Biochemist: This site poses a mixed problem. Aromatic and aliphatic side chains offer a binder plenty of greasy surface, but charged and polar groups of the target sit right among them. A binder has to bury the first without stranding the second. The target is a Nuclear transport factor 2 family protein from Parvularcula marina, and the sequence may be one domain of it.
Target sequence: MPMFKSLFMSVATICAMPVDREADEEKIATIKSEVWPSLYRNQDVEGLGEFLAPSFVNLGPDGSAESREQSLAWVASHEWNPENFTYSIERFDWFSDDLVLVSGKGRSDRTDETGEPCRHEYFSSNLLRRTPETDLGWQALNSHVSGIGCEPEDRDH
The starting binder is a 63-residue miniprotein, two helices followed by a C-terminal tail.
Starting binder sequence: MSSQQRYLRQLRKILSESVDDEEVIRVIAAIRRQFQESYRRFRRRFGDDGDDSDDEEEFELEF

Predicted structure:
């Protein structure tokens, strides 16, 4: 008797959630401004290792290139906790729902070689790919860093 | 071959497995433009006389 129904079809009719670009950008902003800095501060090699894609490369302003493994080793061996660190995103360049280049500026309060306060600043970009299987839902395929400097603060008084 | 050129080759290979060729071309072009912007920033900061601080330190890996 062919009386059995395809029950699997009923379960599969739940509507697909649409891509929410604003939510994605807010999540990425949180990654850049809160999660990534926390991974560095806590020297969380395991968490950083899940976020960096296997092919990850950090490309420095001098043309240097550090692999995923070299980046993990750097975080494992260096204390990083600059004062008042912030990252602000300047643009998103979306190539698909799952692939985006994010560009922005990192800032923190540091002290220069003469002991004077200076505003540390750099520009960076990251190619990010959606990875639903990871805790953050995204992985970084690169960092590209440029424009590193520490400018004296304005003291016109 | 420079580290940036090697990276772009590797990236093109990885992306071509799952991303349309037209999107790969746009991704590569966008990253290449970032390399050009980075080089201009590097030259303004350090000029042609080089960087005297690179011999004895590991550079911080910004993100």
């Amino acid at each position: 008797m062919p009386m059995f129904k395809s029950l699997f079809m009923s379960v599969a009719t739940i509507c697909a959630m649409p891509v929410d670009r604003e939510a994605d950008e807010e999540k990425i902003a949180t990654i850049k401004s809160e999660v990534w800095p926390s991974l560095y501060r806590n020297q969380d090699v395991e968490g950083l290792g899940e976020f960096l894609a296997p092919s990850f490369v950090n490309l420095g302003p001098d043309g240097s290139a550090e692999s995923r493994e070299q980046s993990l080793a750097w975080v494992a061996s260096h204390e990083w906790n600059p004062e008042n660190f912030t990252y602000s995103i300047e643009r998103f360049d979306w190539f698909s729902d799952d692939l985006v280049l994010v560009s922005g500026k990192g800032r923190s309060d540091r002290t220069d070689e003469t002991g004077e306060p200076c505003r540390h600043e750099y520009f960076s970009s990251n190619l990010l790919r959606r990875t639903p299987e990871t805790d953050l839902g995204w992985q970084a395929l690169n960092s590209h860093v440029s424009g590193i400097g520490c400018e004296p603060e304005d003291r016109d008084h | 071959m420079s580290s940036q050129q090697r990276y772009l080759r590797q990236l093109r290979k990885i992306l071509s497995e799952s991303v349309d060729d037209e999107e790969v071309i746009r991704v590569i072009a966008a990253i290449r433009r970032q390399f050009q912007e980075s080089y201009r920033r590097f030259r303004r900061r350090f000029g042609d006389d080089g960087d005297d601080s690179d011999d004895e330190e590991e550079f911080e890996l910004e993100f």
How does it sit on the target, and how far can we trust the picture?

Structural biologist: The structures and the binding outcomes are all computed; nobody has measured any of them. In the modelled complex, helix 1 of the binder places Tyr7 against the target's Val57, Leu59 and Asn142. Helix 2 runs past the target's Phe95 and Leu127. The tail ends in Phe63, which sits among the target's Trp36, Pro37, Tyr40, Trp80 and Phe85. Each mutant is compared with the template, the best design so far, and replaces it only if predicted to bind more strongly.

Biochemist: Start in helix 2 of the binder. Is the Val27Trp mutant a stronger binder than the template?

Structural biologist: No, it is predicted to be far weaker. Val27 is a small side chain packed against the target's Phe95 and Leu127. With Trp27 the prediction no longer settles on a dependable placement, so there are no new contacts to read. The likely reason is size: an indole is much bulkier than valine, and this helix already lies close to the target.

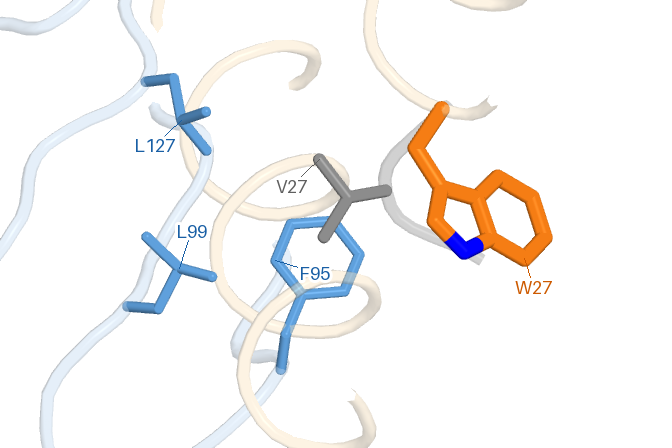
Val27Trp laid onto the earlier design's pose, with the old side chain in gray, the new one in orange and the target's Phe95, Leu99 and Leu127 in blue. Dashes in these pictures mark polar contacts in a single prediction; only those that persist from model to model count as bonds in the text.

Biochemist: Now two edits together, Leu15Tyr/Val19Ile, one in helix 1 and one in the loop between the helices. Which better describes the mutant: a stronger binder than the template, or a weaker one?

Structural biologist: A weaker one, by a large predicted margin. In the template, Leu15 lightly touches the target's Leu99, Leu127 and Leu141, and Val19 grazes Leu99. The mutant has no reliable placement, so its contacts can't be compared. Tyr15 brings a larger, more polar side chain to a greasy patch, which may hurt, but the pair doesn't show which edit matters.

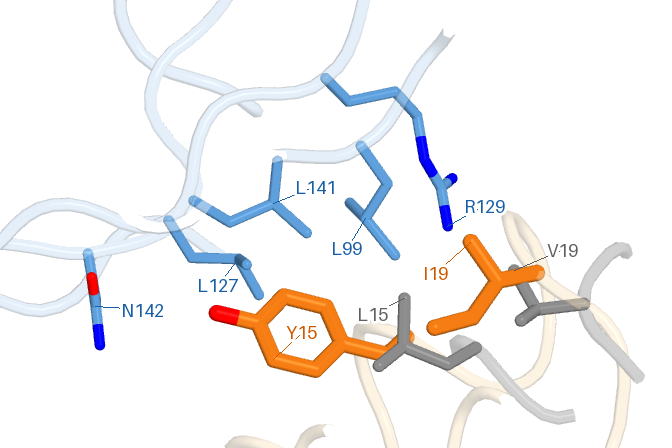
Leu15Tyr/Val19Ile laid onto the earlier design's pose, with the target's Leu99, Leu127, Arg129, Leu141 and Asn142.

Biochemist: Tyr7Phe/Phe59Trp changes one aromatic residue in helix 1 and another in the tail. Would it likely compromise the hold of the binder on the target?

Structural biologist: Unlikely; the hold is predicted to tighten. Phe7 still packs on the target's Val57, Leu59 and Asn142, but gives up the tyrosine's hydrogen bond to Asn142. Trp59 keeps the backbone hydrogen bond to the target's Trp74. Nearby, Glu58 loses its hydrogen bond to His78. A less polar ring may suit the greasy part of the site around position 7, though the two edits can't be credited separately. Both are carried forward, so the template now has Phe7 and Trp59.

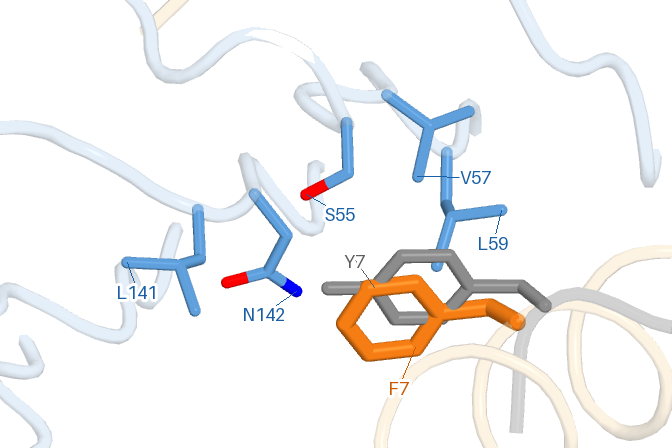
Tyr7Phe, with the target's Ser55, Val57, Leu59, Leu141 and Asn142.

Biochemist: Next, Glu23Tyr/Phe63Leu, in helix 2 and at the last residue of the tail. Sort it into one of three bins: stronger binder, weaker binder, or no change.

Structural biologist: Weaker binder, and predicted to be much weaker. Glu23 had packed on the target's Phe95. Phe63 had filled the aromatic cluster, while its backbone hydrogen-bonded to Lys32, Tyr122 and Ser124. The mutant has no dependable placement. Losing the aromatic ring at 63 is a plausible contributor, but Tyr23 changes the chemistry at the other end of the interface, so the blame stays shared.

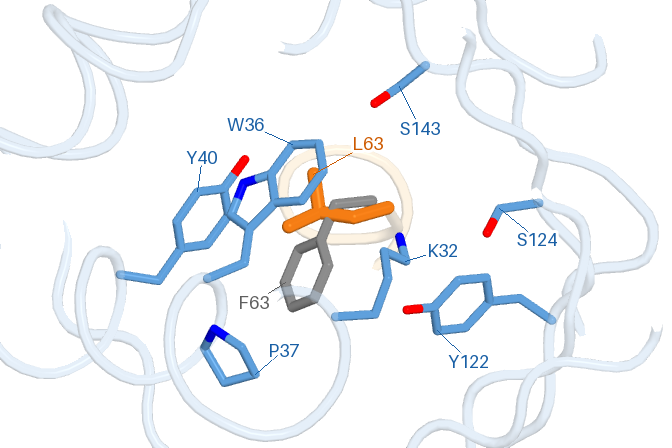
Phe63Leu, with the target's Lys32, Trp36, Pro37, Tyr40, Tyr122, Ser124 and Ser143.

Biochemist: Evaluate Phe7Tyr/Gln34Leu, which restores the tyrosine in helix 1 and makes helix 2 greasier: better binder, worse binder, or equivalent?

Structural biologist: Worse binder, by a large predicted margin. Tyr7 keeps all the packing of Phe7 and adds a hydrogen bond to the backbone of the target's Leu141. Leu34 swaps a hydrogen bond to Ser103 and packing on Ser125 for packing on Leu101. Leucine can't replace glutamine's polar contacts, which may count here, but the two edits remain entangled.

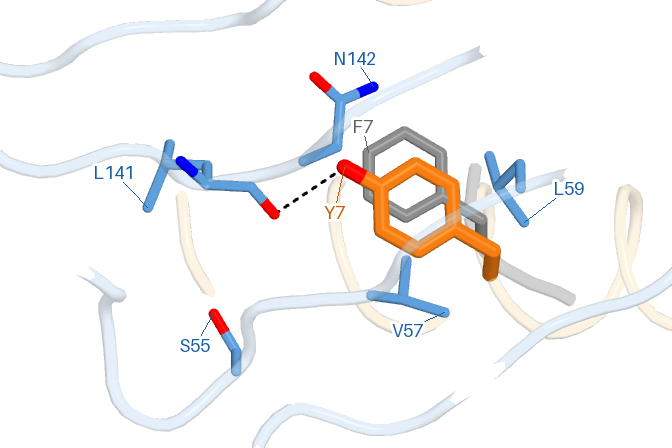
Phe7Tyr, with the target's Ser55, Val57, Leu59, Leu141 and Asn142.

Biochemist: Tyrosine again, this time with a tail edit: Phe7Tyr/Leu61Phe. Is this mutant a stronger binder than the template?

Structural biologist: No, it is predicted to be far weaker. Tyr7 holds its packing and hydrogen-bonds to the target's Asn142. Phe61 packs on Tyr40 and Trp74, but loses Leu61's backbone hydrogen bond to Tyr40 and its packing on Glu66 and Ser71. Neighboring tail contacts go too: Trp59's backbone bond to Trp74, and Glu60's hydrogen bond and packing with Trp80. A looser tail probably contributes, though Tyr7 is not cleared.

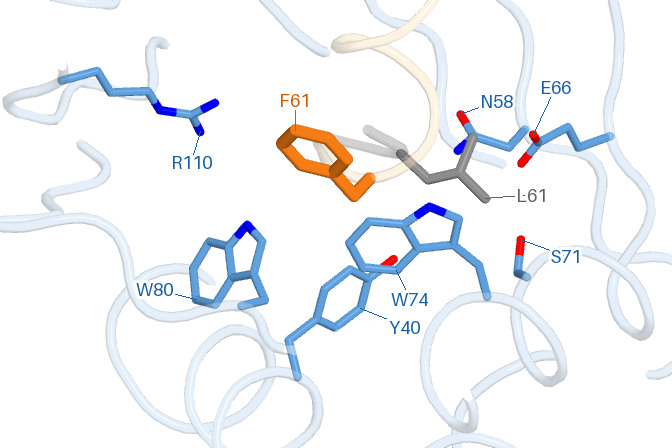
Leu61Phe, with the target's Tyr40, Asn58, Glu66, Ser71, Trp74, Trp80 and Arg110.

Biochemist: Glu37His/Phe63Arg puts a positive charge at the end of the tail. Which better describes it: a stronger binder than the template, or a weaker one?

Structural biologist: A weaker one, again by a large predicted margin. Position 37, in helix 2, has no steady target contact before or after. Arg63 keeps some packing on the target's Trp36 and Tyr40 and hydrogen-bonds to Tyr40, but its backbone retains only the bond to Tyr122. The whole pose shifts. The binder's Arg41 and Arg45 gain salt bridges with Glu90 and Glu121, without rescuing the prediction. A charged chain is probably a poor substitute for a ring in this aromatic cluster.

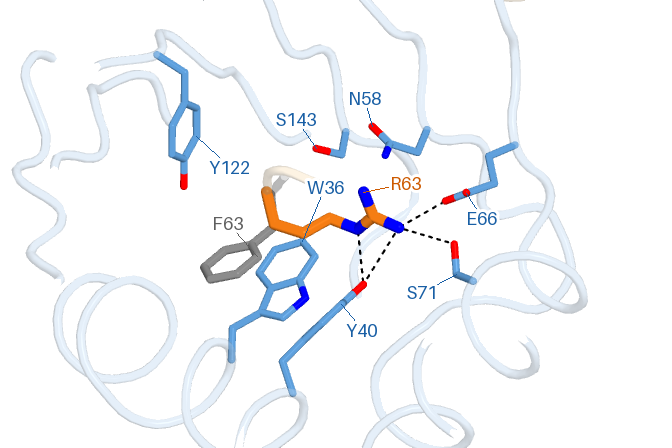
Phe63Arg, with the target's Trp36, Tyr40, Asn58, Glu66, Ser71, Tyr122 and Ser143.

Biochemist: Back to helix 1 for a single edit, Phe7His. Would it likely compromise the hold of the binder on the target?

Structural biologist: Yes, the prediction is a weaker hold. His7 packs on the same three target residues, Val57, Leu59 and Asn142, and gains a hydrogen bond to Asn142. The binder's Arg41 and Arg45 also form salt bridges with Glu90 and Glu121. So the contact list grows while predicted binding falls. One inference is that burying a more polar ring costs more than the new bond repays.

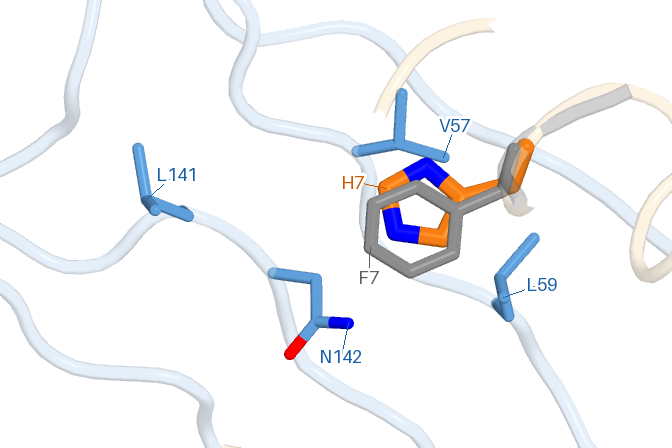
Phe7His, with the target's Val57, Leu59, Leu141 and Asn142.

Biochemist: Glu62Pro takes a charge out of the tail and stiffens the chain. Sort it: stronger binder, weaker binder, or no change.

Structural biologist: No change, as predicted. Glu62 had a backbone hydrogen bond to the target's Asn58 and packed on Tyr122, Val145 and Ile148. Pro62 packs on Tyr40 instead and makes its backbone bond to Ser143. Glu60 exchanges its side-chain bond to Trp80 for a backbone one. The likely reading is that the acid at 62 isn't essential, since one set of contacts replaces another. The template stands.

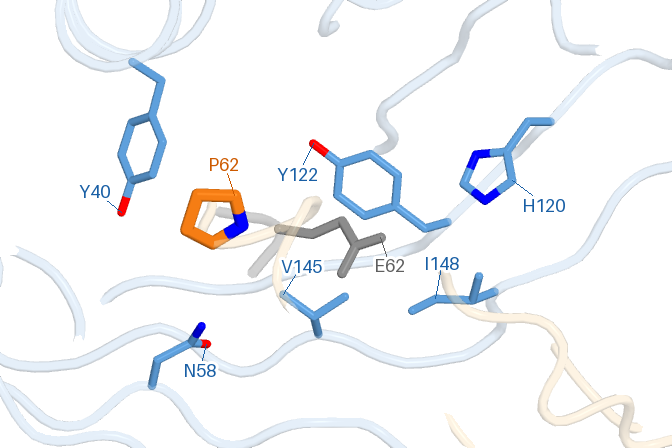
Glu62Pro, with the target's Tyr40, Asn58, His120, Tyr122, Val145 and Ile148.

Biochemist: Evaluate Glu57Leu/Phe63Asn, both in the tail: better binder, worse binder, or equivalent?

Structural biologist: Equivalent, by prediction. Position 57 has no steady target contact either way. Asn63 gives up most of the aromatic packing, keeping only Trp36, yet its backbone retains all three hydrogen bonds, to Lys32, Tyr122 and Ser124. Its side chain adds bonds to Tyr40 and Ser143. Those polar contacts may offset the lost ring, though a contribution from Leu57 can't be excluded.

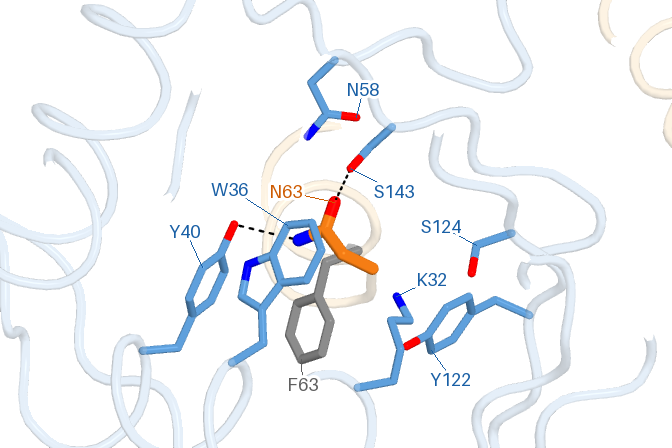
Phe63Asn, with the target's Lys32, Trp36, Tyr40, Asn58, Tyr122, Ser124 and Ser143.

Biochemist: Then a small greasy residue at the same place, with nothing else altered. Is the Phe63Val mutant a stronger binder than the template?

Structural biologist: No, it is predicted to be weaker. Val63 still packs on the target's Trp36, Pro37, Tyr40 and Phe85, but loses Trp80 and the backbone hydrogen bond to Ser124. Close by, Glu62 drops its backbone bond to Asn58 and Glu60 its bond to Trp80. Valine is smaller and not aromatic, so it probably fills the cluster less well, and it has no polar group to compensate as asparagine might.

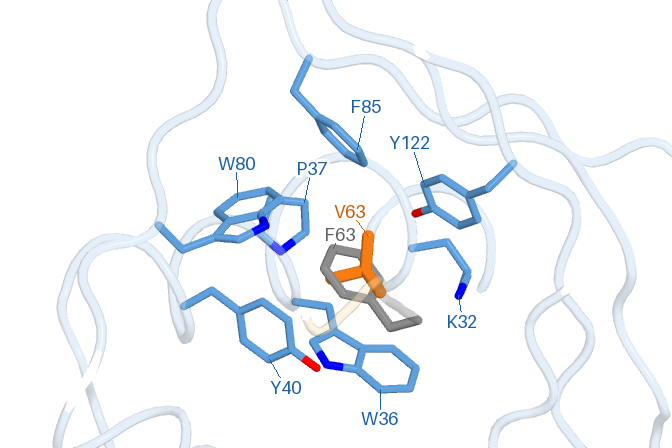
Phe63Val, with the target's Lys32, Trp36, Pro37, Tyr40, Trp80, Phe85 and Tyr122.

Biochemist: Phe63Leu keeps more bulk, and here it stands alone. Which better describes it: a stronger binder than the template, or a weaker one?

Structural biologist: A weaker one, in the prediction. Leu63 touches all five residues that Phe63 packs on, so the packing list doesn't explain the loss. What goes is the backbone hydrogen bond to the target's Tyr122, along with Trp59's backbone bond to Trp74 and Glu60's bond to Trp80. The missing aromatic ring probably matters too. The drop is smaller than when Leu63 came with Tyr23, so that earlier failure likely wasn't due to Leu63 alone.

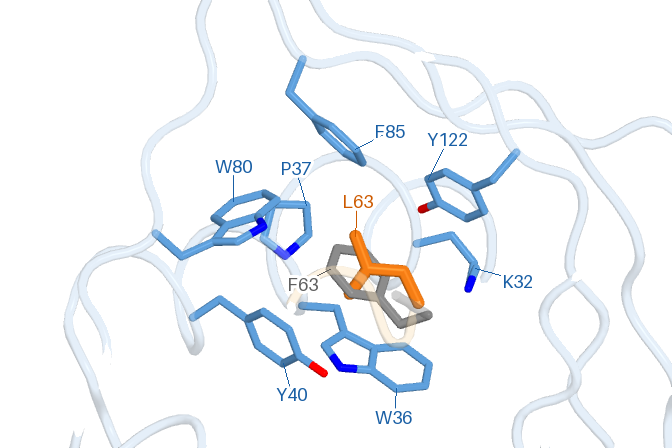
Phe63Leu, with the target's Lys32, Trp36, Pro37, Tyr40, Trp80, Phe85 and Tyr122.

Biochemist: Phe42Tyr adds a hydroxyl group late in helix 2. Would it likely compromise the hold of the binder on the target?

Structural biologist: Unlikely; the hold is predicted to stay the same. Neither Phe42 nor Tyr42 makes a steady contact with the target in this comparison. The one recorded difference is that the binder's Arg33 no longer sits close to the target's Arg91, a pairing of like charges. With so little contact at position 42, a small change in polarity probably has little to act on.

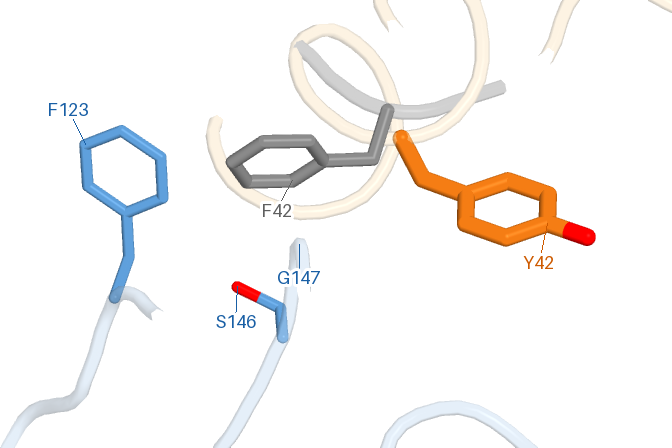
Phe42Tyr, with the target's Phe123, Ser146 and Gly147.

Biochemist: Glu57Asp/Glu60Asp shortens two acids in the tail but keeps their charge. Sort it: stronger binder, weaker binder, or no change.

Structural biologist: No change is predicted. Position 57 still has no steady contact. Asp60 keeps its packing on the target's Trp74 and Trp80 and its salt bridge with Arg110, losing only the hydrogen bond to Trp80. Keeping the negative charge opposite Arg110 is the likely reason the shorter acid is tolerated.

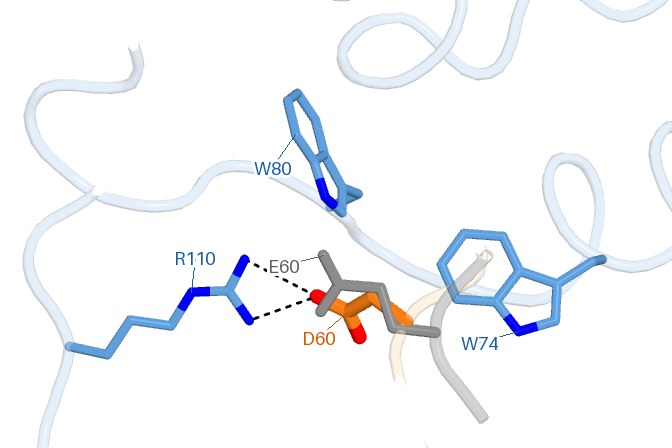
Glu60Asp, with the target's Trp74, Trp80 and Arg110.

Biochemist: Evaluate Arg41Val/Trp59Tyr, one edit in helix 2 and one in the tail: better binder, worse binder, or equivalent?

Structural biologist: Worse binder, as predicted. Val41 still packs on the target's Phe123, but the positive charge is gone. Tyr59 keeps the backbone hydrogen bond to Trp74 and adds packing on Glu66. Arg45 trades its salt bridge with Glu151 for one with Glu121. These contacts don't clearly account for the loss, and the mutant can't show whether position 41 or 59 is responsible.

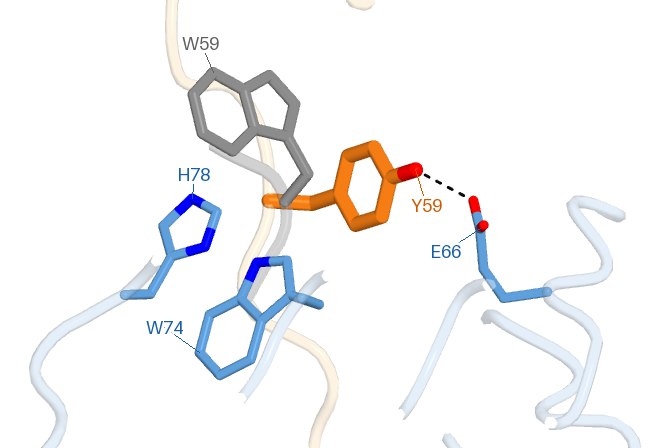
Trp59Tyr, with the target's Glu66, Trp74 and His78.

Biochemist: Arg26Lys/Glu62Lys keeps the charge in helix 2 and reverses it in the tail. Is this mutant a stronger binder than the template?

Structural biologist: No; it is predicted to be equivalent. Lys26 packs on the target's Phe95, which Arg26 only grazed. Lys62 leaves Asn58, Tyr122, Val145 and Ile148, packs on Tyr40 and Trp74, and forms a salt bridge with Glu66. Its backbone bonds to Ser143, as in the proline mutant. The new salt bridge may balance what is lost, and position 62 again looks tolerant.

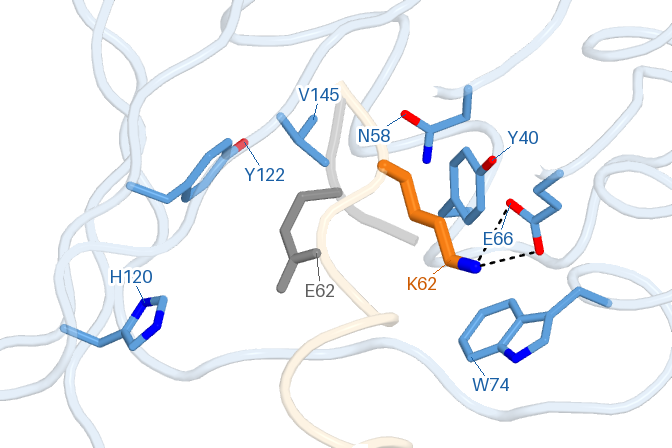
Glu62Lys, with the target's Tyr40, Asn58, Glu66, Trp74, His120, Tyr122 and Val145.

Biochemist: Leu61Phe/Phe63Leu moves the aromatic ring two places back along the tail. Which better describes it: a stronger binder than the template, or a weaker one?

Structural biologist: A weaker one, by prediction. Phe61 keeps every contact of Leu61: the backbone bond to the target's Tyr40 and packing on Glu66, Ser71 and Trp74. Leu63 also keeps its packing, but loses the backbone bond to Ser124. A ring at 61 apparently doesn't make up for the one missing at 63. Since Leu63 alone is also predicted to be weaker, it probably carries part of the cost; the share due to Phe61 is unknown.

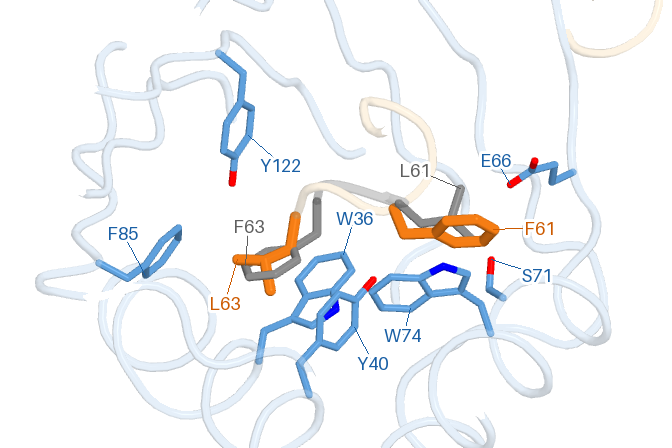
Leu61Phe/Phe63Leu, with the target's Trp36, Tyr40, Glu66, Ser71, Trp74, Phe85 and Tyr122.

Biochemist: At the start of helix 1, Ser3Asn exchanges one small polar residue for a slightly larger one. Would it likely compromise the hold of the binder on the target?

Structural biologist: Unlikely; the hold is predicted to tighten. Ser3 hydrogen-bonds to the backbone of the target's Gly63. Asn3 keeps that bond and adds packing on Ala65, probably because it is longer while still polar. Elsewhere, Gln4 gains a hydrogen bond to His144, and Gln34 exchanges Ser103 for Ser125 and His144. Asn3 is carried forward, so the template now has Asn3, Phe7 and Trp59.

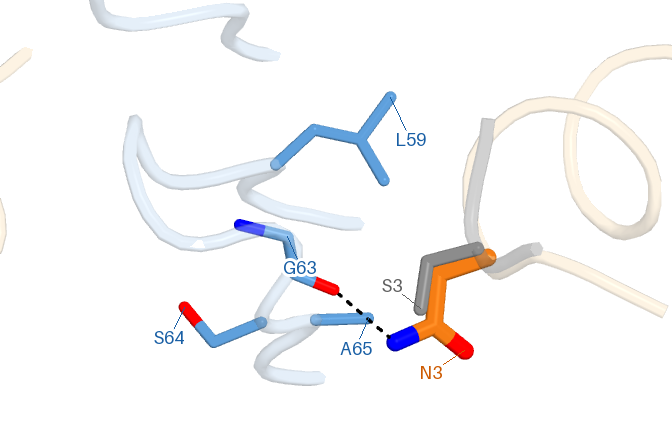
Ser3Asn, with the target's Leu59, Gly63, Ser64 and Ala65.

Biochemist: On that new template, Phe7Tyr is tried by itself. Sort it: stronger binder, weaker binder, or no change.

Structural biologist: Weaker binder, as predicted. Tyr7 keeps the packing on the target's Val57, Leu59 and Asn142 and adds hydrogen bonds to Asn142 and to the backbone of Leu141. Yet Leu15 loses its packing on Leu99, and Gln34 loses its bonds to Ser125 and His144, returning to Ser103. As with histidine, added polarity at position 7 probably costs more than its bonds return.

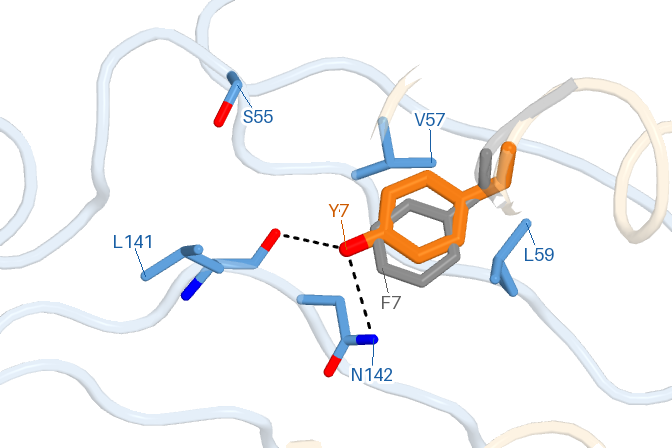
Phe7Tyr, with the target's Ser55, Val57, Leu59, Leu141 and Asn142.

Biochemist: Which design is the overall best, then, and how does it differ from the start?

Structural biologist: It is the template with Ser3Asn, Tyr7Phe and Phe59Trp, predicted to bind far more strongly than the starting design.
Final binder sequence: MSNQQRFLRQLRKILSESVDDEEVIRVIAAIRRQFQESYRRFRRRFGDDGDDSDDEEEWELEF

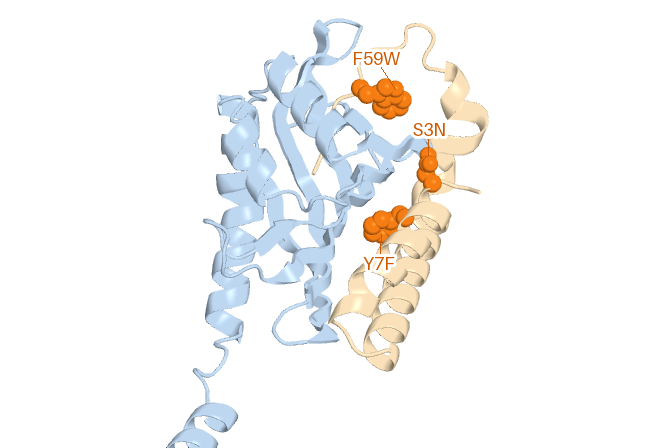
The whole final complex, target in pale blue and binder in pale orange, with the side chains that differ from the start as orange spheres.

Biochemist: What does this target want from a binder?

Structural biologist: At position 7, the predictions favor phenylalanine, a nonpolar ring against the target's Val57 and Leu59. Tyrosine and histidine each lose when tried alone, despite extra hydrogen bonds. At position 3, they favor asparagine, polar enough to bond to Gly63's backbone and long enough to reach Ala65.

At position 63, they favor phenylalanine in the aromatic cluster, with its backbone bonded to Lys32, Tyr122 and Ser124. Valine and leucine fall short alone, and arginine does badly alongside another edit. Asparagine holds level, though only with Leu57 present, so a polar side chain that finds partners may also serve.

At position 60, an acid facing Arg110 is favored, and aspartate appears to do as well as glutamate. Position 62 accepts glutamate, proline or, alongside Lys26, lysine, so it is a reasonable place to vary. In helix 2, keep valine at 27 and avoid tryptophan there.

Other lessons are less certain. Trp59 arrived with Phe7, and its replacement by tyrosine was tried only with the loss of Arg41, so its own value is unresolved. Leu61 and Gln34 are safer kept, since their replacements fail only in combinations. Above all, don't simply count contacts: added hydrogen bonds or salt bridges often accompany no predicted gain. What the predictions favor is greasy aromatics in the greasy pockets, and polar groups where the target can answer them.